Nanobody mutations at the surface of a DUF1828 protein

The target is a DUF1828 domain-containing protein from Enterococcaceae: MTQEELDVLKHHLSEDKTFIQDGYYRLRKLDETTYEFAFLVADACGATSVHPQITIEKQGDTWQAVKLLDFVSTPVETLVYSDDTSQTLTNRLEQLYQQCMKAINQ

The starting binder is a nanobody, numbered sequentially along its chain: QLQLVESGGGLVQAGGSMRLSCAASGTIGDKIVGWHRQAPGKQRELVAKIGLVSISYDDSVKGRFTISRDNTKNTVYLQMNSLKVEDTAVYYCAALELGPYSKDYWGQGTQVTVSS

Structure prediction before any mutation:
């Protein structure tokens, strides 16, 4: 994820979940080099679950996805950064970004 | 529940070295871990952070302090070299669990006193 893409997310999202089109989106700053980007869906009781939540760390001039959680998928999904998972995490972050941009533009 | 215990603090002369340890009661390698410090009358500040892909330092300690992690021992270290009187503070280890309900774990702190 580029800094420009993160800046777009920061413009539209906040630390509080926001309903946009198809569910809730959240961008949480953990510190200057770490963010959490999430899509959340509500259950019948109004509780929300991540689908997914992706943690990103600053690495040079870009942002690397380092963890993915999905408590809605079957099976429940957890991915942690390694050489073997880095491309999958990158692809999933791009998918979530495009999903969010599509929802915002509706 | 993850518990963190700091050790290695004490009294040291300016220009000296000291190594702090943060021992965790469980897995630390999937967490973002930082050393924070609080000097008397000041706000607590992040000094060094070790993430999954990166390490960062506050500008005041770059080149003097080194953070490292030993996942087989569930321990994070802070090597402090070329210590200055202004490094005097209580040092806290903190671990951030990356989950849907972000949770911080904090140690009780260890005193570092640098004498001139």

All structures here are computed, and every effect on binding is inferred from those models rather than measured.

The first candidate carries Ser102→Tyr in the binder's CDR3 loop, where serine hydrogen-bonds to target Arg28 and Glu36. It comes out about level in the prediction, so the starting design remains the current lead. Tyrosine keeps the Glu36 bond and lies against target Arg28, Leu30 and Glu36, but binder Leu96 loses Leu30, perhaps cancelling any gain.

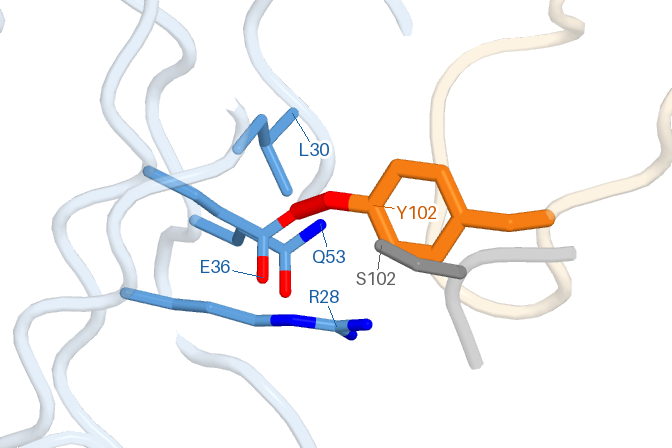
Ser102→Tyr, with the old side chain gray, the new one orange, and target Arg28, Leu30, Glu36 and Gln53 blue. In every panel, a dashed line is a polar contact in that particular model; the description keeps to bonds found in a majority of the models.

Leu98→Glu/Ser102→His changes the same serine and a CDR3 leucine that rests on target Thr55 and Lys67, bonding to the latter through its backbone. Predicted binding is about unchanged, and neither mutation is kept. Glu98 forms a salt bridge with Lys67, and His102 retains serine's partners. The new charge pair may only offset the loss of leucine's contacts and of binder Gly99's bond to target Gln53.

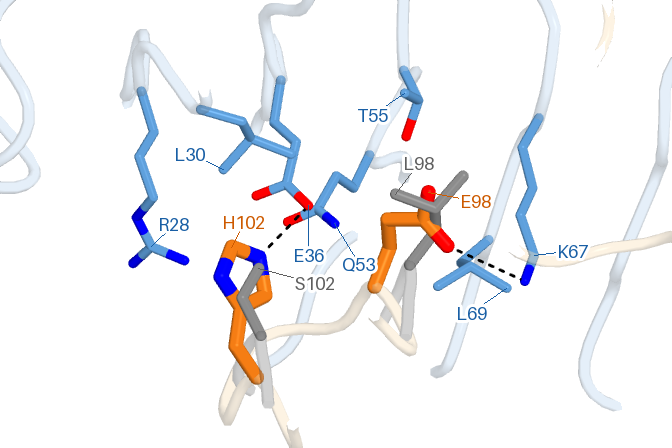
Leu98→Glu/Ser102→His near target Arg28, Glu36, Thr55 and Lys67.

In CDR2, Lys49→Asp/Leu52→Asn replaces a lysine that salt-bridges target Asp31 and hydrogen-bonds to Thr33 and Thr34, plus a leucine that touches target Val66 and makes a backbone bond to Glu57. This candidate is expected to be a far weaker binder. No reliable complex emerges. Repulsion from Asp31 and lost hydrophobic contact with Val66 are both plausible causes.

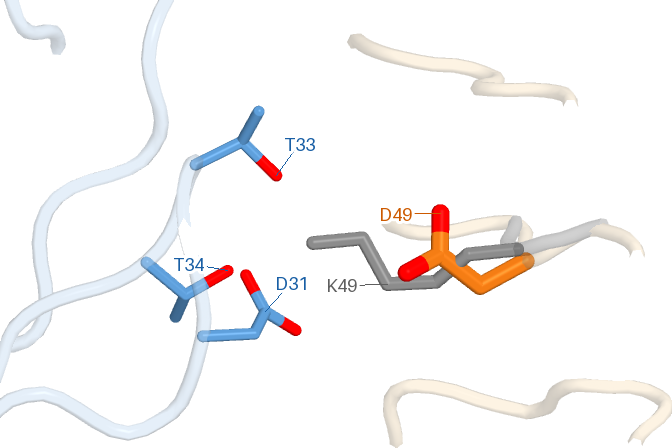
Lys49→Asp, overlaid on the earlier pose, with target Asp31, Thr33 and Thr34.

Gly99→His adds a side chain where the CDR3 backbone hydrogen-bonds to target Gln53. It outperforms the current lead in silico and takes its place. Histidine only grazes target Leu69 and Phe71, the backbone bonds to Gln53 and Lys67 disappear, and binder Ile32 shifts from target Thr34 to Glu57. These contacts do not explain the gain.

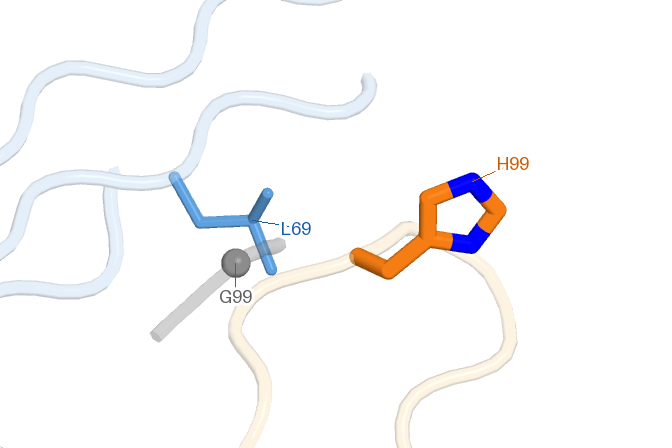
Gly99→His beside target Leu69, with the old binder overlaid on the new pose.

Ser56→Asn/Pro100→Leu alters a CDR2 serine that brushes target Thr33 and a CDR3 proline that sits against target Phe71. The pair comes out behind in the prediction and is dropped. Yet Asn56 hydrogen-bonds to Thr33, and Leu100 reaches target Val50 as well as Phe71. Added contacts evidently do not guarantee improvement, and the cause of the setback is unclear.

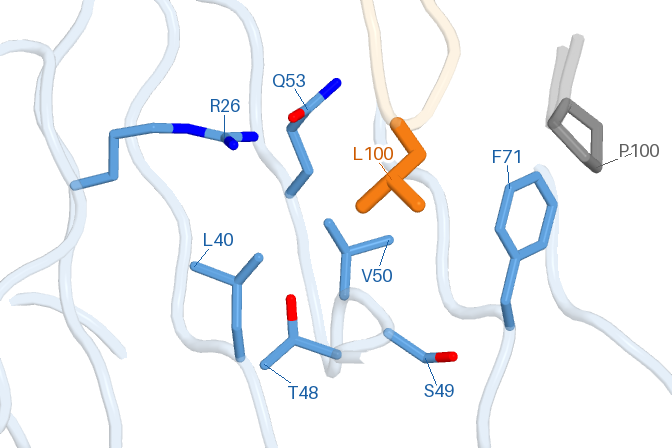
Pro100→Leu near target Val50, Gln53 and Phe71, with the old binder overlaid on the new pose.

His99→Gly/Pro100→Val removes the histidine's light contact with target Leu69 and Phe71 and replaces the proline on Phe71. Expected to be a stronger binder, this becomes the current lead. Val100 nestles against target Val50 and Phe71 and makes a backbone bond to Arg28, while the bonds to target Gln53 and Lys67 return. Only Val100 now differs from the start, so it accounts for the gain over that design, probably by fitting a compact hydrophobic group to this patch.

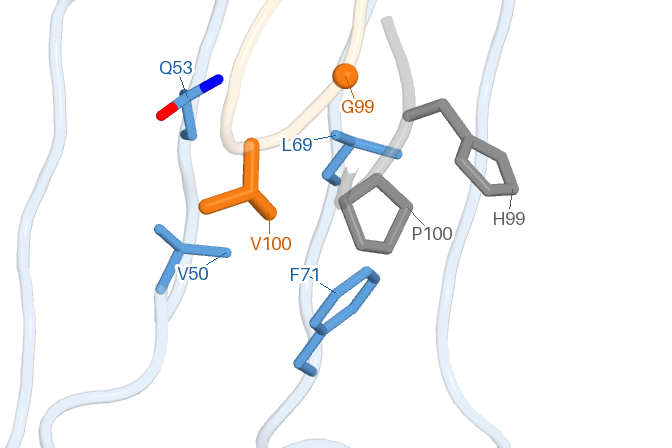
His99→Gly/Pro100→Val with target Val50, Gln53, Leu69 and Phe71, the old binder overlaid on the new pose.

Val53→Trp/Ser56→Asn returns to CDR2. The valine contacts target Glu57, Gln59, Gln64, Val66 and Tyr81, while the serine now has no consistent partner. This candidate comes out ahead in the prediction, and both mutations are carried forward. Trp53 extends the contact to target Lys58 and Thr62, Asn56 meets target Thr33 and bonds to the Lys58 backbone, and binder Ile55 gains a backbone bond to Gln59. The broad ring may cover these target strands better, though either mutation could contribute.

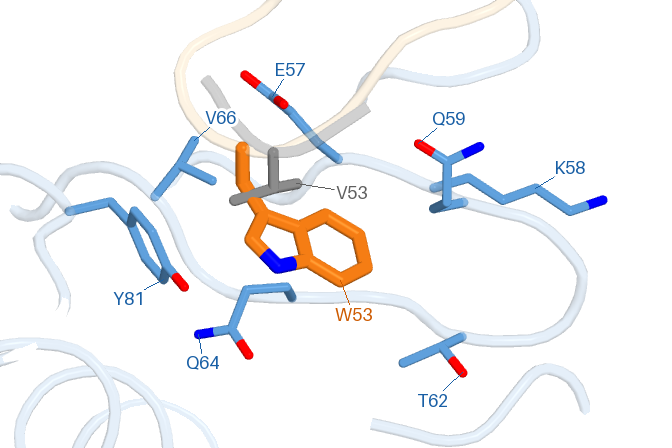
Val53→Trp among target Glu57, Lys58, Gln59, Thr62, Gln64, Val66 and Tyr81.

Trp53→Val/Ser54→Arg removes that ring along with a serine that touches target Gln59 and hydrogen-bonds to Glu57 through both backbone and side chain. It underperforms badly in silico. Val53 keeps its backbone bond but packs only against target Val66 and Tyr81, Arg54 makes neither Glu57 bond, and binder Ile55 and Asn56 lose their contacts. This stretch of CDR2 appears to loosen.

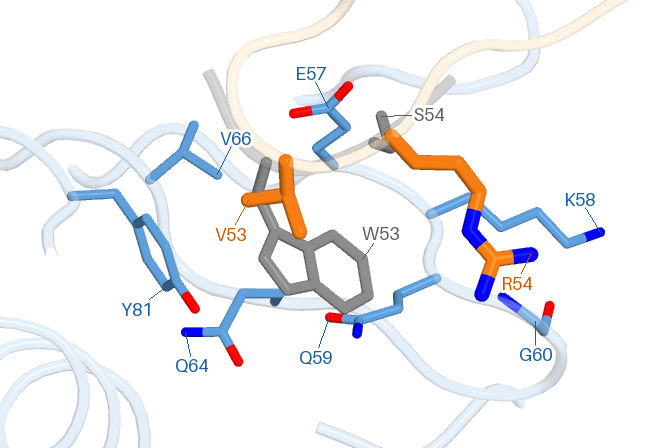
Trp53→Val/Ser54→Arg with target Glu57, Gln59, Val66 and Tyr81.

Leu52→Phe enlarges the binder side chain resting on target Val66. The prediction puts it far behind the current lead. With no dependable binding arrangement to inspect, the reason is uncertain, but a rigid aromatic ring may not fit where leucine does.

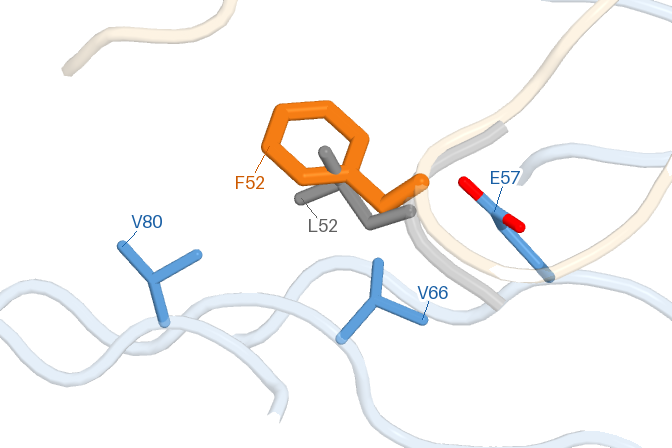
Leu52→Phe beside target Glu57, Val66 and Val80.

Trp53→Val/Tyr101→Asp exchanges the broadly packed tryptophan and a CDR3 tyrosine that has no lasting target contact. It roughly ties in silico, leaving the current lead in place. Val53 gives up packing against target Lys58 and Thr62, while Asp101 forms a salt bridge with target Arg28. That bridge may compensate for the smaller side chain, although Asp101 is not tested alone.

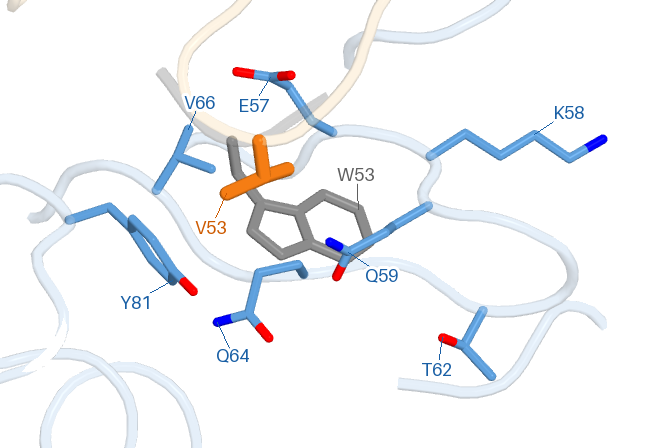
Trp53→Val with target Glu57, Gln59, Thr62 and Tyr81.

Trp53→Ile/Val100→Ile places isoleucine both at the tryptophan's site around target Gln59 and at the valine's site on target Val50 and Phe71. A much weaker binder is expected. Ile53 misses target Lys58 and Thr62, and neighboring CDR2 hydrogen bonds vanish. Ile100 adds target Leu69 but loses the backbone bond to Arg28. Either mutation could be responsible, and hydrophobicity alone seems insufficient.

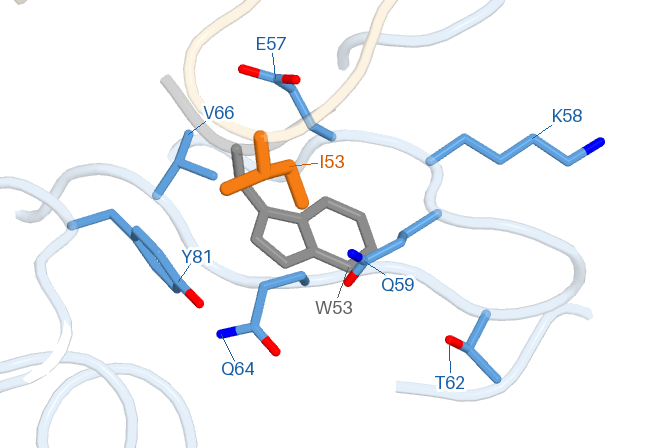
Trp53→Ile with target Lys58, Gln59, Thr62 and Val66.

Trp53→Tyr/Leu98→Glu puts a smaller ring on the same strands and replaces the leucine lying on target Thr55 and Lys67. In silico, it underperforms by a wide margin. Tyr53 hydrogen-bonds to target Gln59 but no longer packs against Glu57, Lys58 or Thr62. Glu98 pairs with target Lys67 but also approaches the negatively charged Glu36. Since Glu98 is tolerated alongside His102, the lost tryptophan may matter more, though repulsion could contribute.

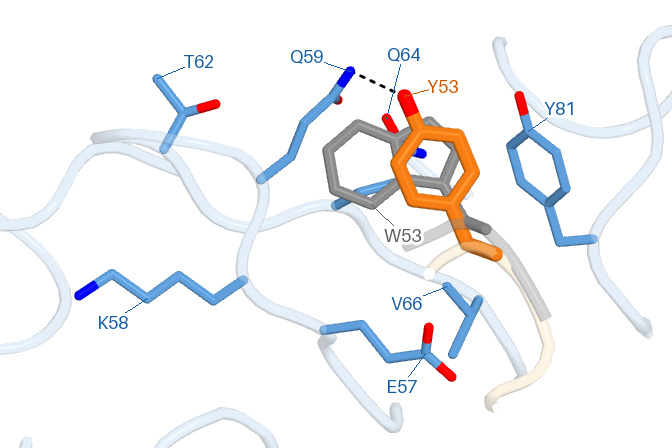
Trp53→Tyr with target Glu57, Gln59, Gln64 and Tyr81.

Lys49→Tyr changes only the binder lysine that engages target Asp31, Thr33 and Thr34. It comes out far behind in the prediction. The model finds no convincing placement, as with the earlier candidate containing Asp49, which suggests that the positive charge and its hydrogen bonds help anchor the nanobody.

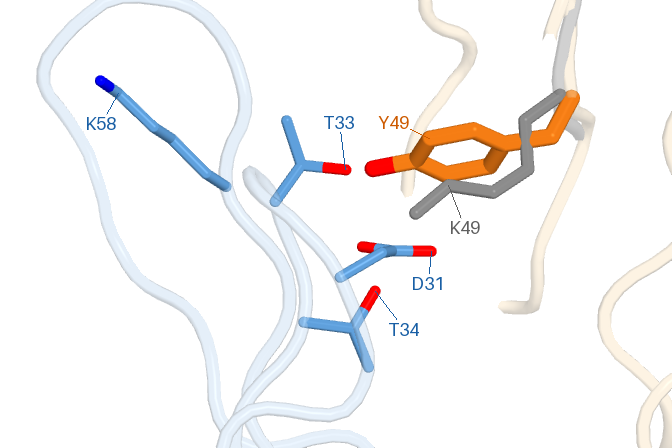
Lys49→Tyr, overlaid on the earlier pose, with target Asp31, Thr33, Thr34 and Lys58.

Ser54→Arg/Ile55→Leu alters the serine bonded to target Glu57 and the isoleucine whose backbone bonds to target Gln59. This is expected to be a far weaker binder. Arg54 merely leans on Gln59, Leu55 disengages, and binder Trp53 loses target Glu57 and Lys58. Arginine forms no salt bridge with the nearby glutamate, possibly because it is too long for the site.

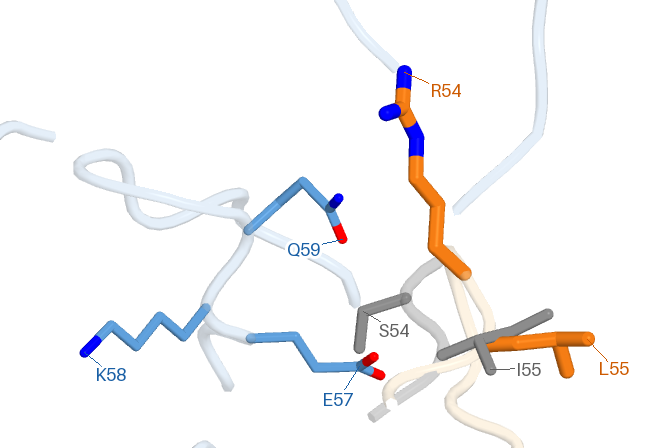
Ser54→Arg/Ile55→Leu beside target Glu57, Lys58 and Gln59.

Ser54→Lys replaces that same partner of target Glu57 on its own. It too greatly underperforms in silico. Lys54 scarcely reaches target Glu57 and Gln59, and binder Trp53 again loses Glu57 and Lys58. One mutation here is enough to disturb its neighbor, so serine's close hydrogen bonding probably matters more than an opposite charge.

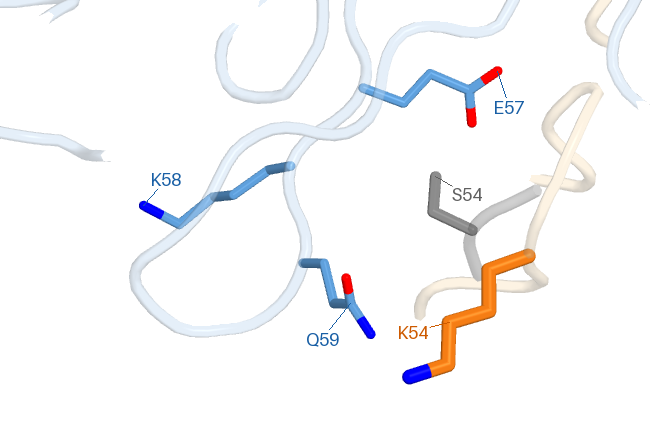
Ser54→Lys beside target Glu57, Lys58 and Gln59.

Trp53→Pro/Leu98→Tyr changes two binder residues that combine packing with backbone bonds, to target Glu57 and Lys67 respectively. The candidate falls far behind in the prediction, with no trustworthy complex. Proline lacks a backbone NH and could distort CDR2, but crowding by tyrosine cannot be excluded.

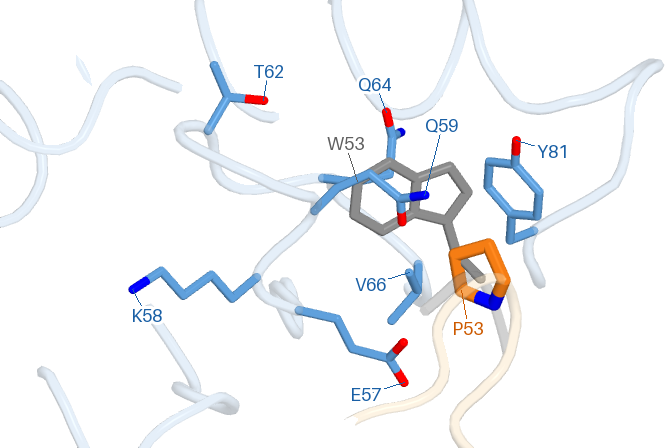
Trp53→Pro with target Glu57, Gln59, Val66 and Tyr81.

Ser54→Gly/Gly99→Leu removes the hydroxyl that bonds to target Glu57 and enlarges the residue whose backbone bonds to target Gln53. The result is expected to be a much weaker binder. Leu99 keeps its bond, whereas Gly54 hardly meets Glu57 and binder Ile55 and Asn56 lose their hydrogen bonds. The losses cluster in CDR2, making Gly54 the likelier cause.

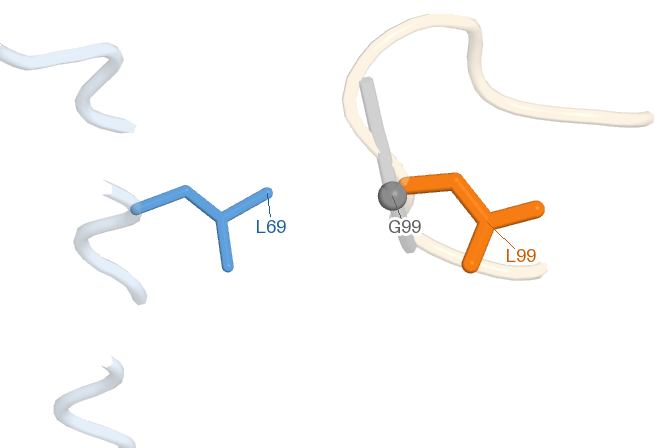
Gly99→Leu beside target Leu69.

The best design overall carries Val53→Trp/Ser56→Asn/Pro100→Val and comes out far ahead of the start in the prediction: QLQLVESGGGLVQAGGSMRLSCAASGTIGDKIVGWHRQAPGKQRELVAKIGLWSINYDDSVKGRFTISRDNTKNTVYLQMNSLKVEDTAVYYCAALELGVYSKDYWGQGTQVTVSS

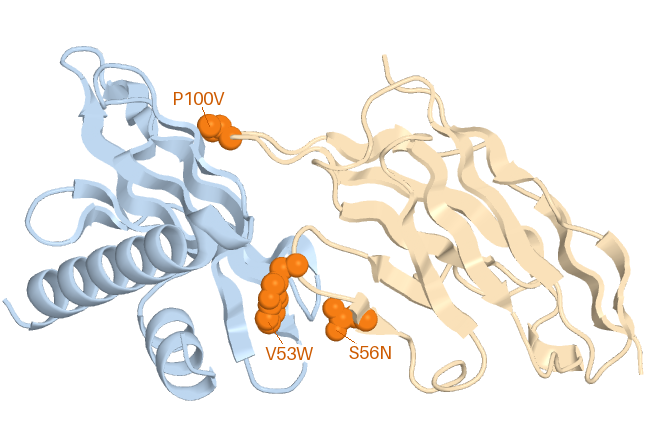
The final complex, with the target pale blue, the binder pale orange, and side chains that differ from the start as orange spheres.

Against this target, the predictions favor a CDR2 held closely to the strand containing target Glu57, Lys58 and Gln59. On the binder, that means a small hydrogen-bonding serine at 54, a broad tryptophan at 53 together with asparagine at 56, and leucine at 52 against target Val66. Binder Lys49 supplies a positive charge for target Asp31.

In CDR3, they favor a compact valine at 100 against target Val50 and Phe71, supported by binder Leu98 on target Thr55 and Lys67. Binder positions 99, 101 and 102 appear more permissive. The predictions argue against replacing Lys49, putting phenylalanine at 52, or trading Ser54 for a long, positive side chain. Glycine at 54 and isoleucine, tyrosine or proline at 53 also look unfavorable, though each is seen only alongside another mutation.